# Designing a minibinder for 1-aminocyclopropane-1-carboxylate deaminase

The target is 1-aminocyclopropane-1-carboxylate deaminase from Verrucomicrobiota.

Target sequence: MKRSVCSFFDLENAPLIVQPIALPELKDHQVSLDVVRDDLFHPMIAGNKWWKLKHALIHAEKEGIPRLVTFGGAYSNHILAVAAAGHLFGFETVGIIRGEESRKLNPVLSQARDWGMRLEGISRESYRQKNNSDYLEQLKLDWSLCLIIPQGGSSSFAVQGTCEMTARLQGQYDHFCCSVGTGGTMAGMVLGATSNTEVQGFSALKNGDFLVSEIHRLLKGYEVSDRHWSIQTEFHMGGYARSNAALRSFCEHFQASQKLDLDLVYTGKMFFGILELVRRGFYKKGAKIAAWHTGNAHGEACARSGRYSLEKI

Starting binder: MSFLIDLFEEFRDAYEEFKGDDYFDPNFKNYFSKFLKDMEKAFDNGDEEEFYEAMLDLLDLLY

A model of the two together, with the target as the first chain:
Amino acid sequence: MKRSVCSFFDLENAPLIVQPIALPELKDHQVSLDVVRDDLFHPMIAGNKWWKLKHALIHAEKEGIPRLVTFGGAYSNHILAVAAAGHLFGFETVGIIRGEESRKLNPVLSQARDWGMRLEGISRESYRQKNNSDYLEQLKLDWSLCLIIPQGGSSSFAVQGTCEMTARLQGQYDHFCCSVGTGGTMAGMVLGATSNTEVQGFSALKNGDFLVSEIHRLLKGYEVSDRHWSIQTEFHMGGYARSNAALRSFCEHFQASQKLDLDLVYTGKMFFGILELVRRGFYKKGAKIAAWHTGNAHGEACARSGRYSLEKI
Amino acid sequence: MSFLIDLFEEFRDAYEEFKGDDYFDPNFKNYFSKFLKDMEKAFDNGDEEEFYEAMLDLLDLLY
Repeated sequence: MKRSVCSFFDLENAPLIVQPIALPELKDHQVSLDVVRDDLFHPMIAGNKWWKLKHALIHAEKEGIPRLVTFGGAYSNHILAVAAAGHLFGFETVGIIRGEESRKLNPVLSQARDWGMRLEGISRESYRQKNNSDYLEQLKLDWSLCLIIPQGGSSSFAVQGTCEMTARLQGQYDHFCCSVGTGGTMAGMVLGATSNTEVQGFSALKNGDFLVSEIHRLLKGYEVSDRHWSIQTEFHMGGYARSNAALRSFCEHFQASQKLDLDLVYTGKMFFGILELVRRGFYKKGAKIAAWHTGNAHGEACARSGRYSLEKI
Repeated sequence: MSFLIDLFEEFRDAYEEFKGDDYFDPNFKNYFSKFLKDMEKAFDNGDEEEFYEAMLDLLDLLY
């Protein structure tokens, strides 16, 4: 049965799932940490992907646009979310996938196809044209009556949605924390924050200083002079996708005590970093922290591809 | 270009460490390797835009 996006949107105006964290170091330093459980948002669509897509989907429905065309990598949660939207709301979907090797489907792309997405694996050279205006005009001719959703959902709609998500917590926290991949979610969070809330992005990269320039680029054209944000580059645990015994031990204990899953690439490093900053006194006494759990990179993709069930949709 | 060599080396060293690690599935390892080659080619050609594009594509693999 096809759902209206507007009807799904009304259900999605239910409160954000917020989980308080109870740990001795938080009490000892008189700070509070709440986790925004966007990972629990929906079995088919992670909450941060929903917020990035929400207004594009509403626009497509209201304008009678039947087809979504988007770009992404082979393990992109964005691709999976667009495919899920097609399945839930009756859009035709086309995923233009980086790399000819993606024509051999992995679990994420197999699930996207099973949800009805047409997959077009193309060369990396061809994929570079995803921002070229002549290419985009040709794409609109090839897939008439479509809405083109940029890679990672990086559009004005995505900024609008992530800004809205963040704004629901305005005035309640001194710090917003997120893991930083390409920066799109963090950019929207900066826009949705107030001048009284610092947004902290946590880099998984040892050499993550370039992310500052990426956030500036994504915010170009927005009024952000009164916003406070930073990229934390210390908690990379040896570099991208690298880990150590301290991180693994932390994640094991945090997961068991708080009943949520972390990964060793993004979310584990962020929470490790937050608690280390608490122990160092970075956060003033009385500070209230909200940290977004946007999903686990590798584990979520694998779990969803092998155990997807449509019974609850 | 000197900061780009640090980034490239970071991803190369990471791949060399995790390519034998069962935490990551084989398809992820394959795509990572291909994007790493893209980064190397861009670095060798002095093409900063292509280097950043390949790096962002790699970061998007899991996020």

All structures and binding effects here are computed, not measured.

## Design 1

What happens with binder substitutions Asp6Asn, Tyr31Gln, Glu50Asp and Tyr63Glu, whose original partners include target Asn207, Tyr75, Arg128 and Tyr266, respectively?

Predicted binding hardly changes, so the starting binder is kept. Asn6 and Asp50 preserve polar contacts, while Gln31 and Glu63 hydrogen-bond to target Ser102 and Thr182, perhaps offsetting the lost aromatic packing.

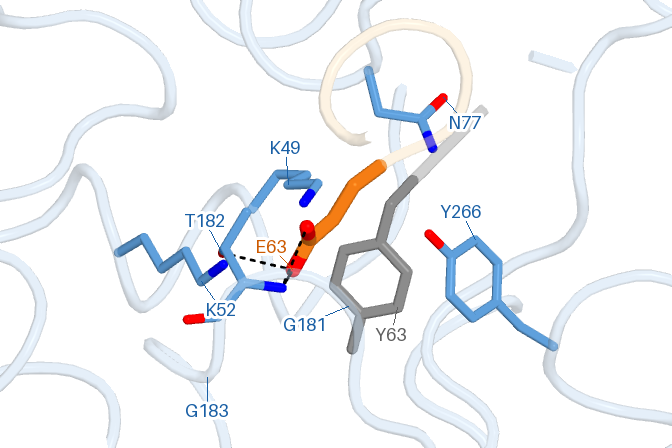
Tyr63Glu is shown with the old side chain gray, the new one orange, and target residues, including Asn77 and Thr182, blue. In every panel, a dashed line is a polar contact in that particular model; a bond that most other predictions lack is treated as absent in the text.

## Design 2

Binder Asn27, in helix 2, rests against target Tyr75 and Asn106. What does Asn27Leu do?

The calculation is indifferent, and asparagine stays. Leucine keeps both neighbours and adds target Pro107, apparently too small a gain to matter.

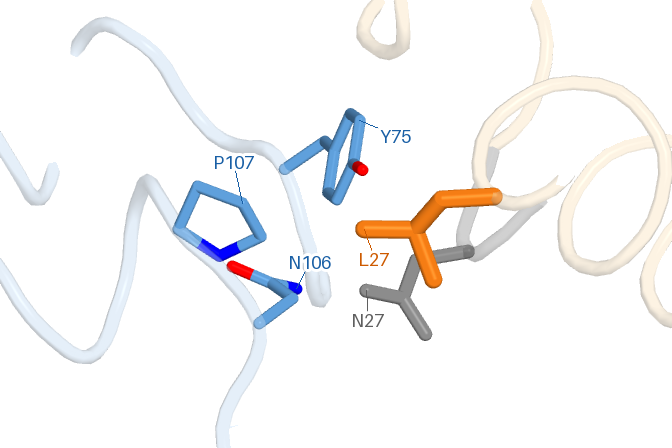
Asn27Leu appears beside target Tyr75, Asn106 and Pro107.

## Design 3

How does Ala14Gly fare, removing a helix 1 methyl group that touches target Arg242?

The modelled interaction gets stronger, making this the best design so far. Glycine only grazes target Tyr240 and Arg242, but binder Glu10 now packs against that tyrosine. The extra room may let the helix settle, despite glycine's usual cost to helix stability.

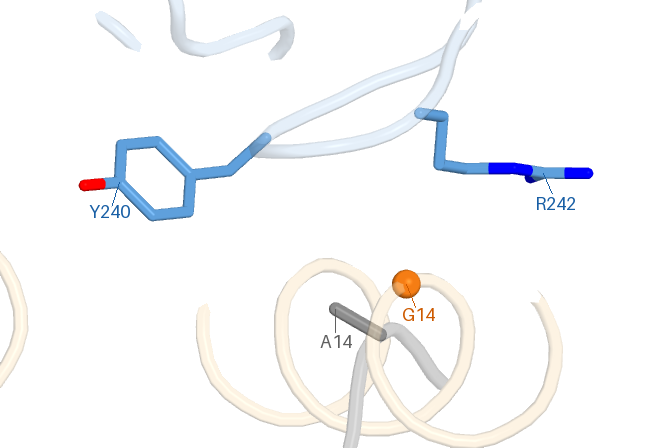
Ala14Gly is drawn with target Tyr240 and Arg242.

## Design 4

Binder Tyr31 now touches target Tyr75 and hydrogen-bonds to target Asn106. What comes of Tyr31Lys?

Predicted binding is similar, and tyrosine is retained. Lysine loses target Asn106 but still meets Tyr75, where its long hydrocarbon stem may stand in for the ring.

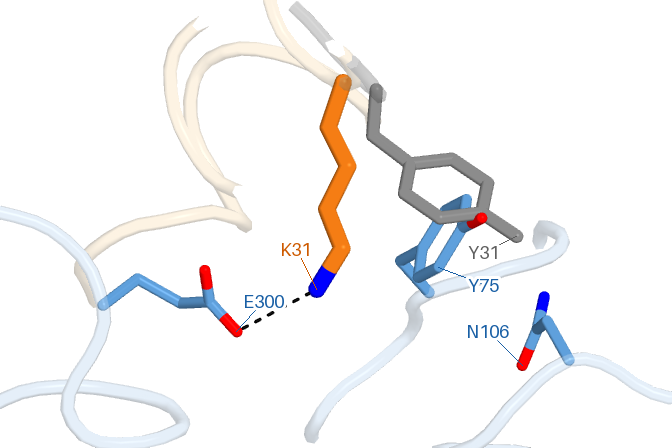
Tyr31Lys is shown near target Tyr75, Asn106 and Glu300.

## Design 5

What follows from Glu10Ala, Phe11Leu, Glu17Asp and Ala54Gln? Binder Glu10 hydrogen-bonds to the target backbone at Lys206, Asn207 and Tyr240. Phe11 lies against target Leu205 and Tyr240, Glu17 pairs with target Arg242, and Ala54 skims target Arg98.

This design is predicted to bind far more weakly and is dropped. The binder shifts, Ala10 loses the hydrogen bonds, and Leu11 loses target Leu205. Asp17 keeps the salt bridge, and Gln54 makes little contact. Losing Glu10 is a plausible cause, though it is not tested alone.

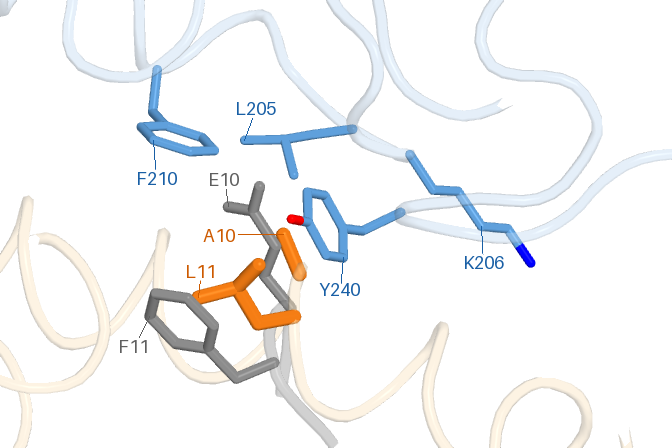
Glu10Ala and Phe11Leu appear with target Leu205, Lys206 and Tyr240, the old binder overlaid on the new pose.

## Design 6

What about Glu10Met, Tyr31Trp, Glu50Ala and Glu53Trp? Binder Glu10 grips the target backbone, and Tyr31 meets target Tyr75 and Asn106. Glu50 forms salt bridges with target Arg98 and Arg124, as Glu53 does with target Lys130.

The combination is strongly disfavored by the calculation and is discarded. The binder cannot be placed reliably, so its new contacts are unknown. Removing carboxylates suited to backbone amides and basic side chains may be responsible.

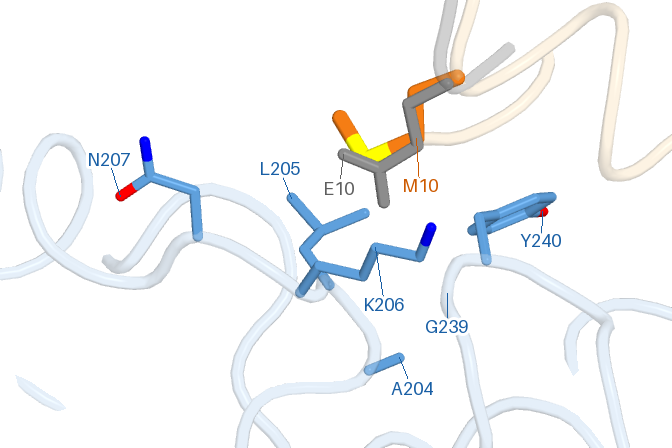
Glu10Met is pictured with target Lys206, Asn207 and Tyr240.

## Design 7

How do Phe24Val, Asp25Met, Phe32Leu and Tyr63Trp fare? Binder Phe24 contacts target Val265, Asp25 brushes target Gly299 and Cys302, Phe32 meets target Tyr240, and Tyr63 touches target Ser179, Gly181 and Tyr266.

The modelled interaction is about as strong, and none is adopted. In a shifted pose, Val24 and Leu32 make little contact, while Met25 lies along target Asp263 to Val265 and Trp63 reaches target Asn48 and Lys49. Gains may balance losses.

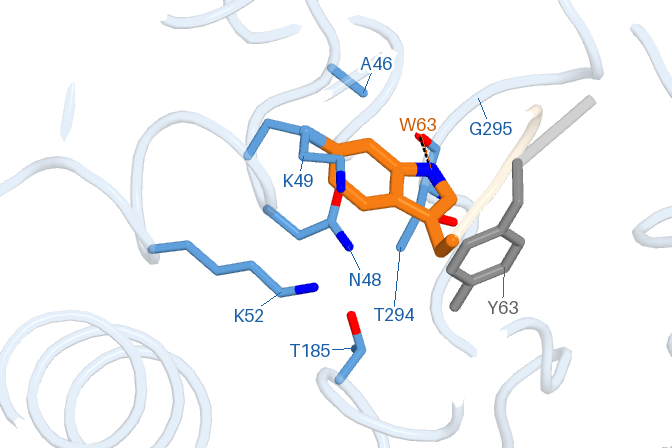
Tyr63Trp is shown with target Ala46, Asn48, Lys49 and Thr294.

## Design 8

Binder Phe35, in helix 2, has no consistent target partner. Does Phe35Gln matter?

It proves neutral in the calculation and is left out. Glutamine hydrogen-bonds to target Arg98, which may merely repay the cost of displacing water.

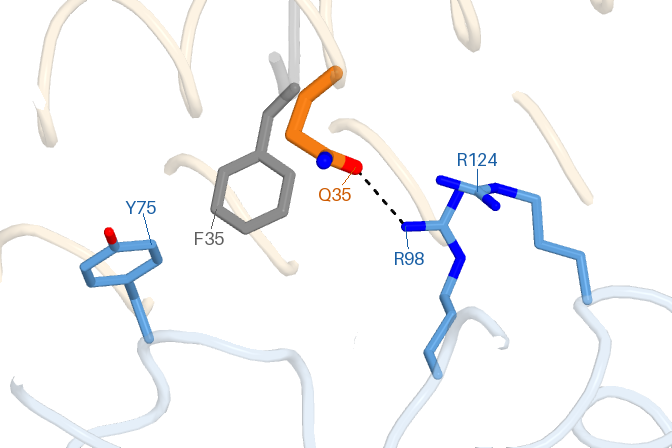
Phe35Gln appears with target Tyr75, Arg98 and Arg124.

## Design 9

What do Gly14Asp, Glu49Gln, Glu53Asn and Leu62Met do together? Binder Gly14 sits by target Tyr240 and Arg242, Glu49 touches target Arg128, Glu53 pairs with target Lys130, and Leu62 contacts target Val265, Tyr266 and Ala297.

They are predicted to destabilize the complex and are not kept. Asp14 presses against target Arg242, which loses its salt bridge to binder Glu17. Gln49 and Asn53 hydrogen-bond to target Arg128 and Lys130, and Met62 loses target Ala297. Crowding at binder position 14 and reduced charge pairing could both contribute.

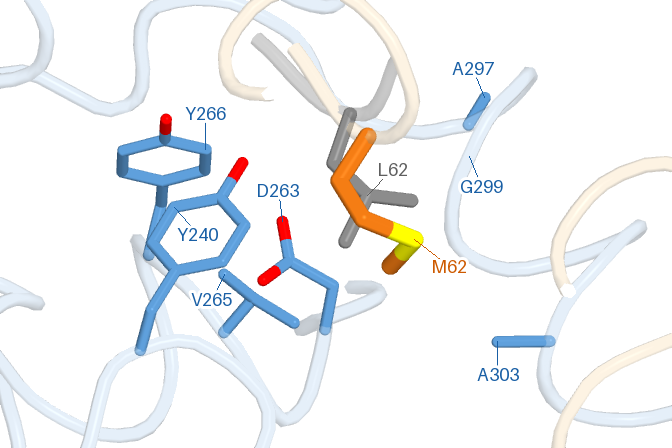
Leu62Met is drawn beside target Val265, Tyr266 and Ala297.

## Design 10

Binder Glu17, in helix 1, forms a salt bridge with target Arg242. What is the effect of Glu17Gln?

Predicted binding holds steady, and glutamate remains. Glutamine still leans on target Arg242 and hydrogen-bonds to the target backbone at Ser243, suggesting that this charge is dispensable.

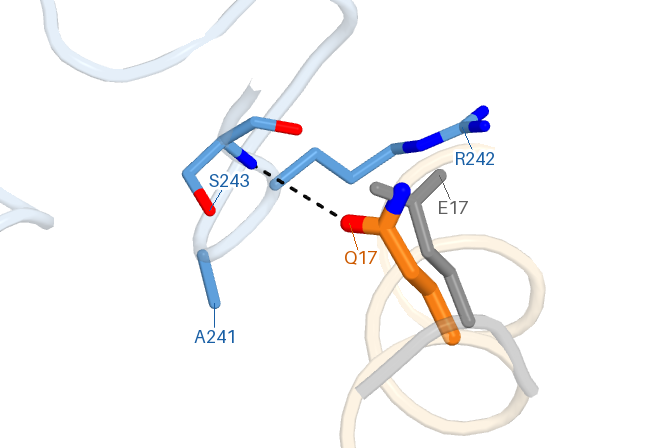
Glu17Gln is shown with target Ala241, Arg242 and Ser243.

## Design 11

Binder Leu59, in helix 3, rests on target Tyr240. How does Leu59Met compare?

It is predicted to boost binding and joins Gly14 in the best design so far. Methionine keeps that contact and adds target Gly181 and Leu205, while its backbone hydrogen-bonds to target Tyr266. Its flexible, unbranched side chain probably fits this recess better.

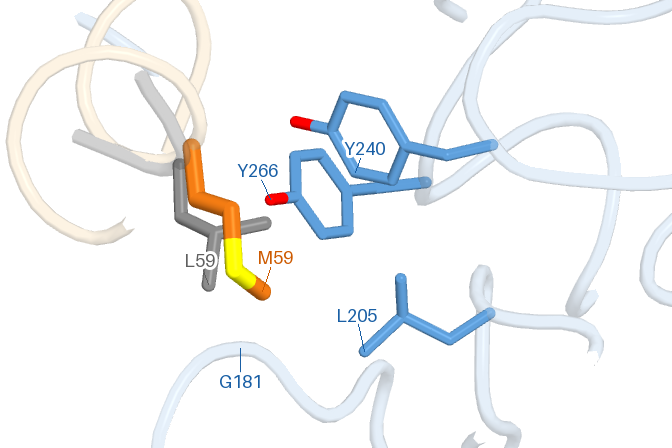
Leu59Met appears among target Gly181, Leu205, Tyr240 and Tyr266.

## Design 12

What results from Glu17Gln, Glu50Ala, Glu53Asp and Tyr63Met? Binder Glu17 pairs with target Arg242, Glu50 with target Arg98 and Arg124, and Glu53 with target Lys130. Terminal Tyr63 touches target Ser179, Gly181 and Tyr266.

The modelled interaction gets weaker, so the design is set aside. Ala50 loses its salt bridges, Asp53 keeps target Lys130 but loses Arg98 and Gln151, and Met63 loses target Ser179. Glu17Gln alone is neutral, so the eroded acidic patch on helix 3 is a reasonable suspect.

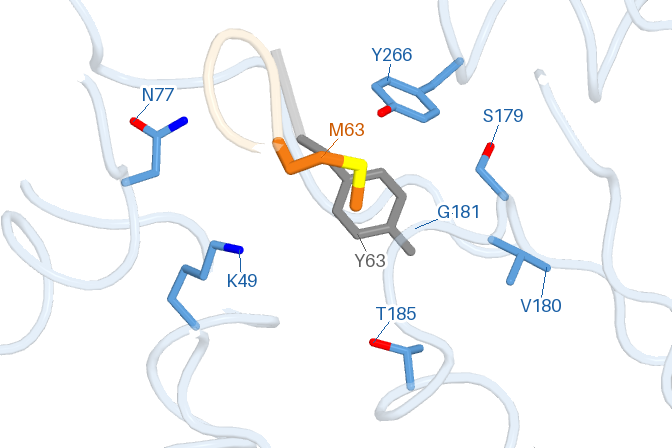
Tyr63Met is pictured with target Asn77, Ser179, Gly181 and Tyr266.

## Design 13

What happens with Asp25Ser, Leu56Tyr, Leu62Ala and Tyr63Met? Binder Asp25 lacks a steady partner, Leu56 grazes target Gln151 and Thr182, Leu62 contacts target Val265 and Tyr266, and Tyr63 hydrogen-bonds to target Asn77 and Ser179.

This design is predicted to bind more tightly and becomes the best design so far. Ser25 hydrogen-bonds to target Glu300, and Tyr56 packs against target Thr182. Ala62 and Met63 both retain target Tyr266. Removing a negative charge near a target glutamate and adding packing may help, but no substitution can be credited alone.

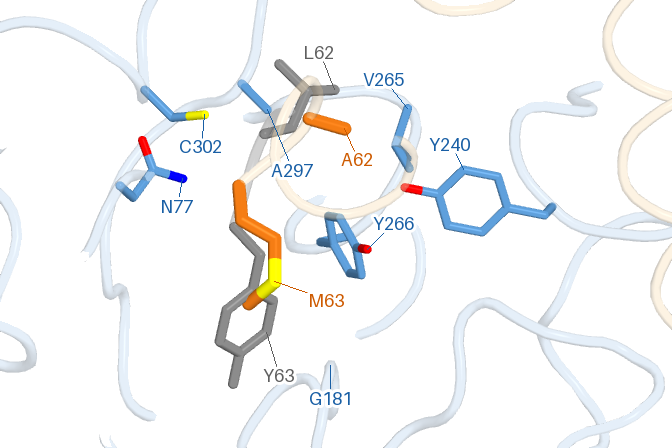
Tyr63Met and Leu62Ala are shown with target Gly181, Val265 and Tyr266.

## Design 14

How do Leu7Met, Tyr31Leu, Glu49Asp and Met63Val fare? Binder Leu7 touches target Asn207, Tyr31 meets target Tyr75 and Asn106, Glu49 pairs with target Arg128 and Lys130, and Met63 contacts target Gly181 and Tyr266.

Computed binding is essentially unchanged, and none is carried forward. Met7 gains target Leu205, while the shorter side chains give up target Asn106, Lys130 and Gly181. These contacts may be minor or may cancel out.

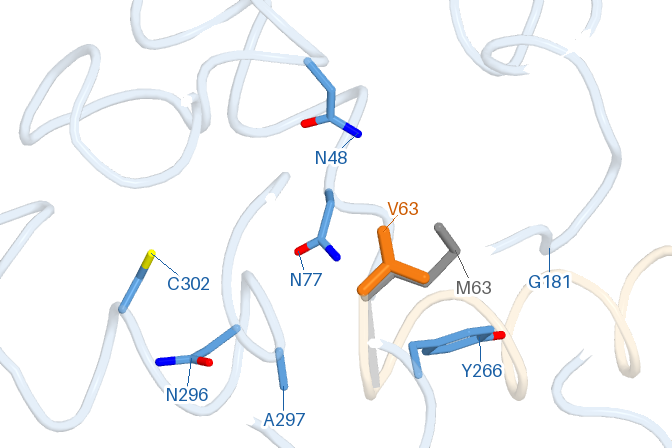
Met63Val appears near target Gly181 and Tyr266.

## Which design comes out ahead?

Design 13 is the overall best and is predicted to bind far more tightly than the start. It carries Ala14Gly, Asp25Ser, Leu56Tyr, Leu59Met, Leu62Ala and Tyr63Met.

Final binder: MSFLIDLFEEFRDGYEEFKGDDYFSPNFKNYFSKFLKDMEKAFDNGDEEEFYEAMYDLMDLAM

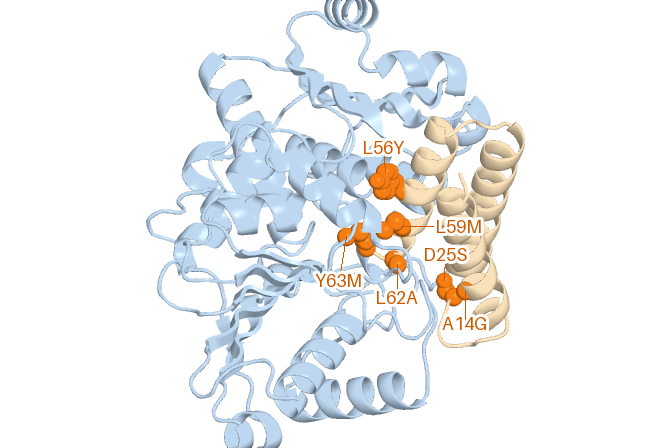
The whole final complex shows the target pale blue, the binder pale orange, and side chains that differ from the start as orange spheres.

## What does this target want from a binder?

On binder helix 1, the predictions favor Glu10 hydrogen-bonding to the target backbone, Phe11 against target Leu205 and Tyr240, and tiny glycine at position 14. On helix 3, they favor glutamates at 50 and 53 facing target Arg98, Arg124 and Lys130, and flexible, hydrophobic Met59 beside target Gly181 and Tyr240. Binder Ser25, Tyr56, Ala62 and Met63 are favored as a group.

Binder positions 17, 27, 31, 35 and 63 appear tolerant. The calculations discourage replacing Glu10 with a nonpolar residue, putting aspartate at 14, or stripping charge from helix 3, although each warning rests on combined substitutions.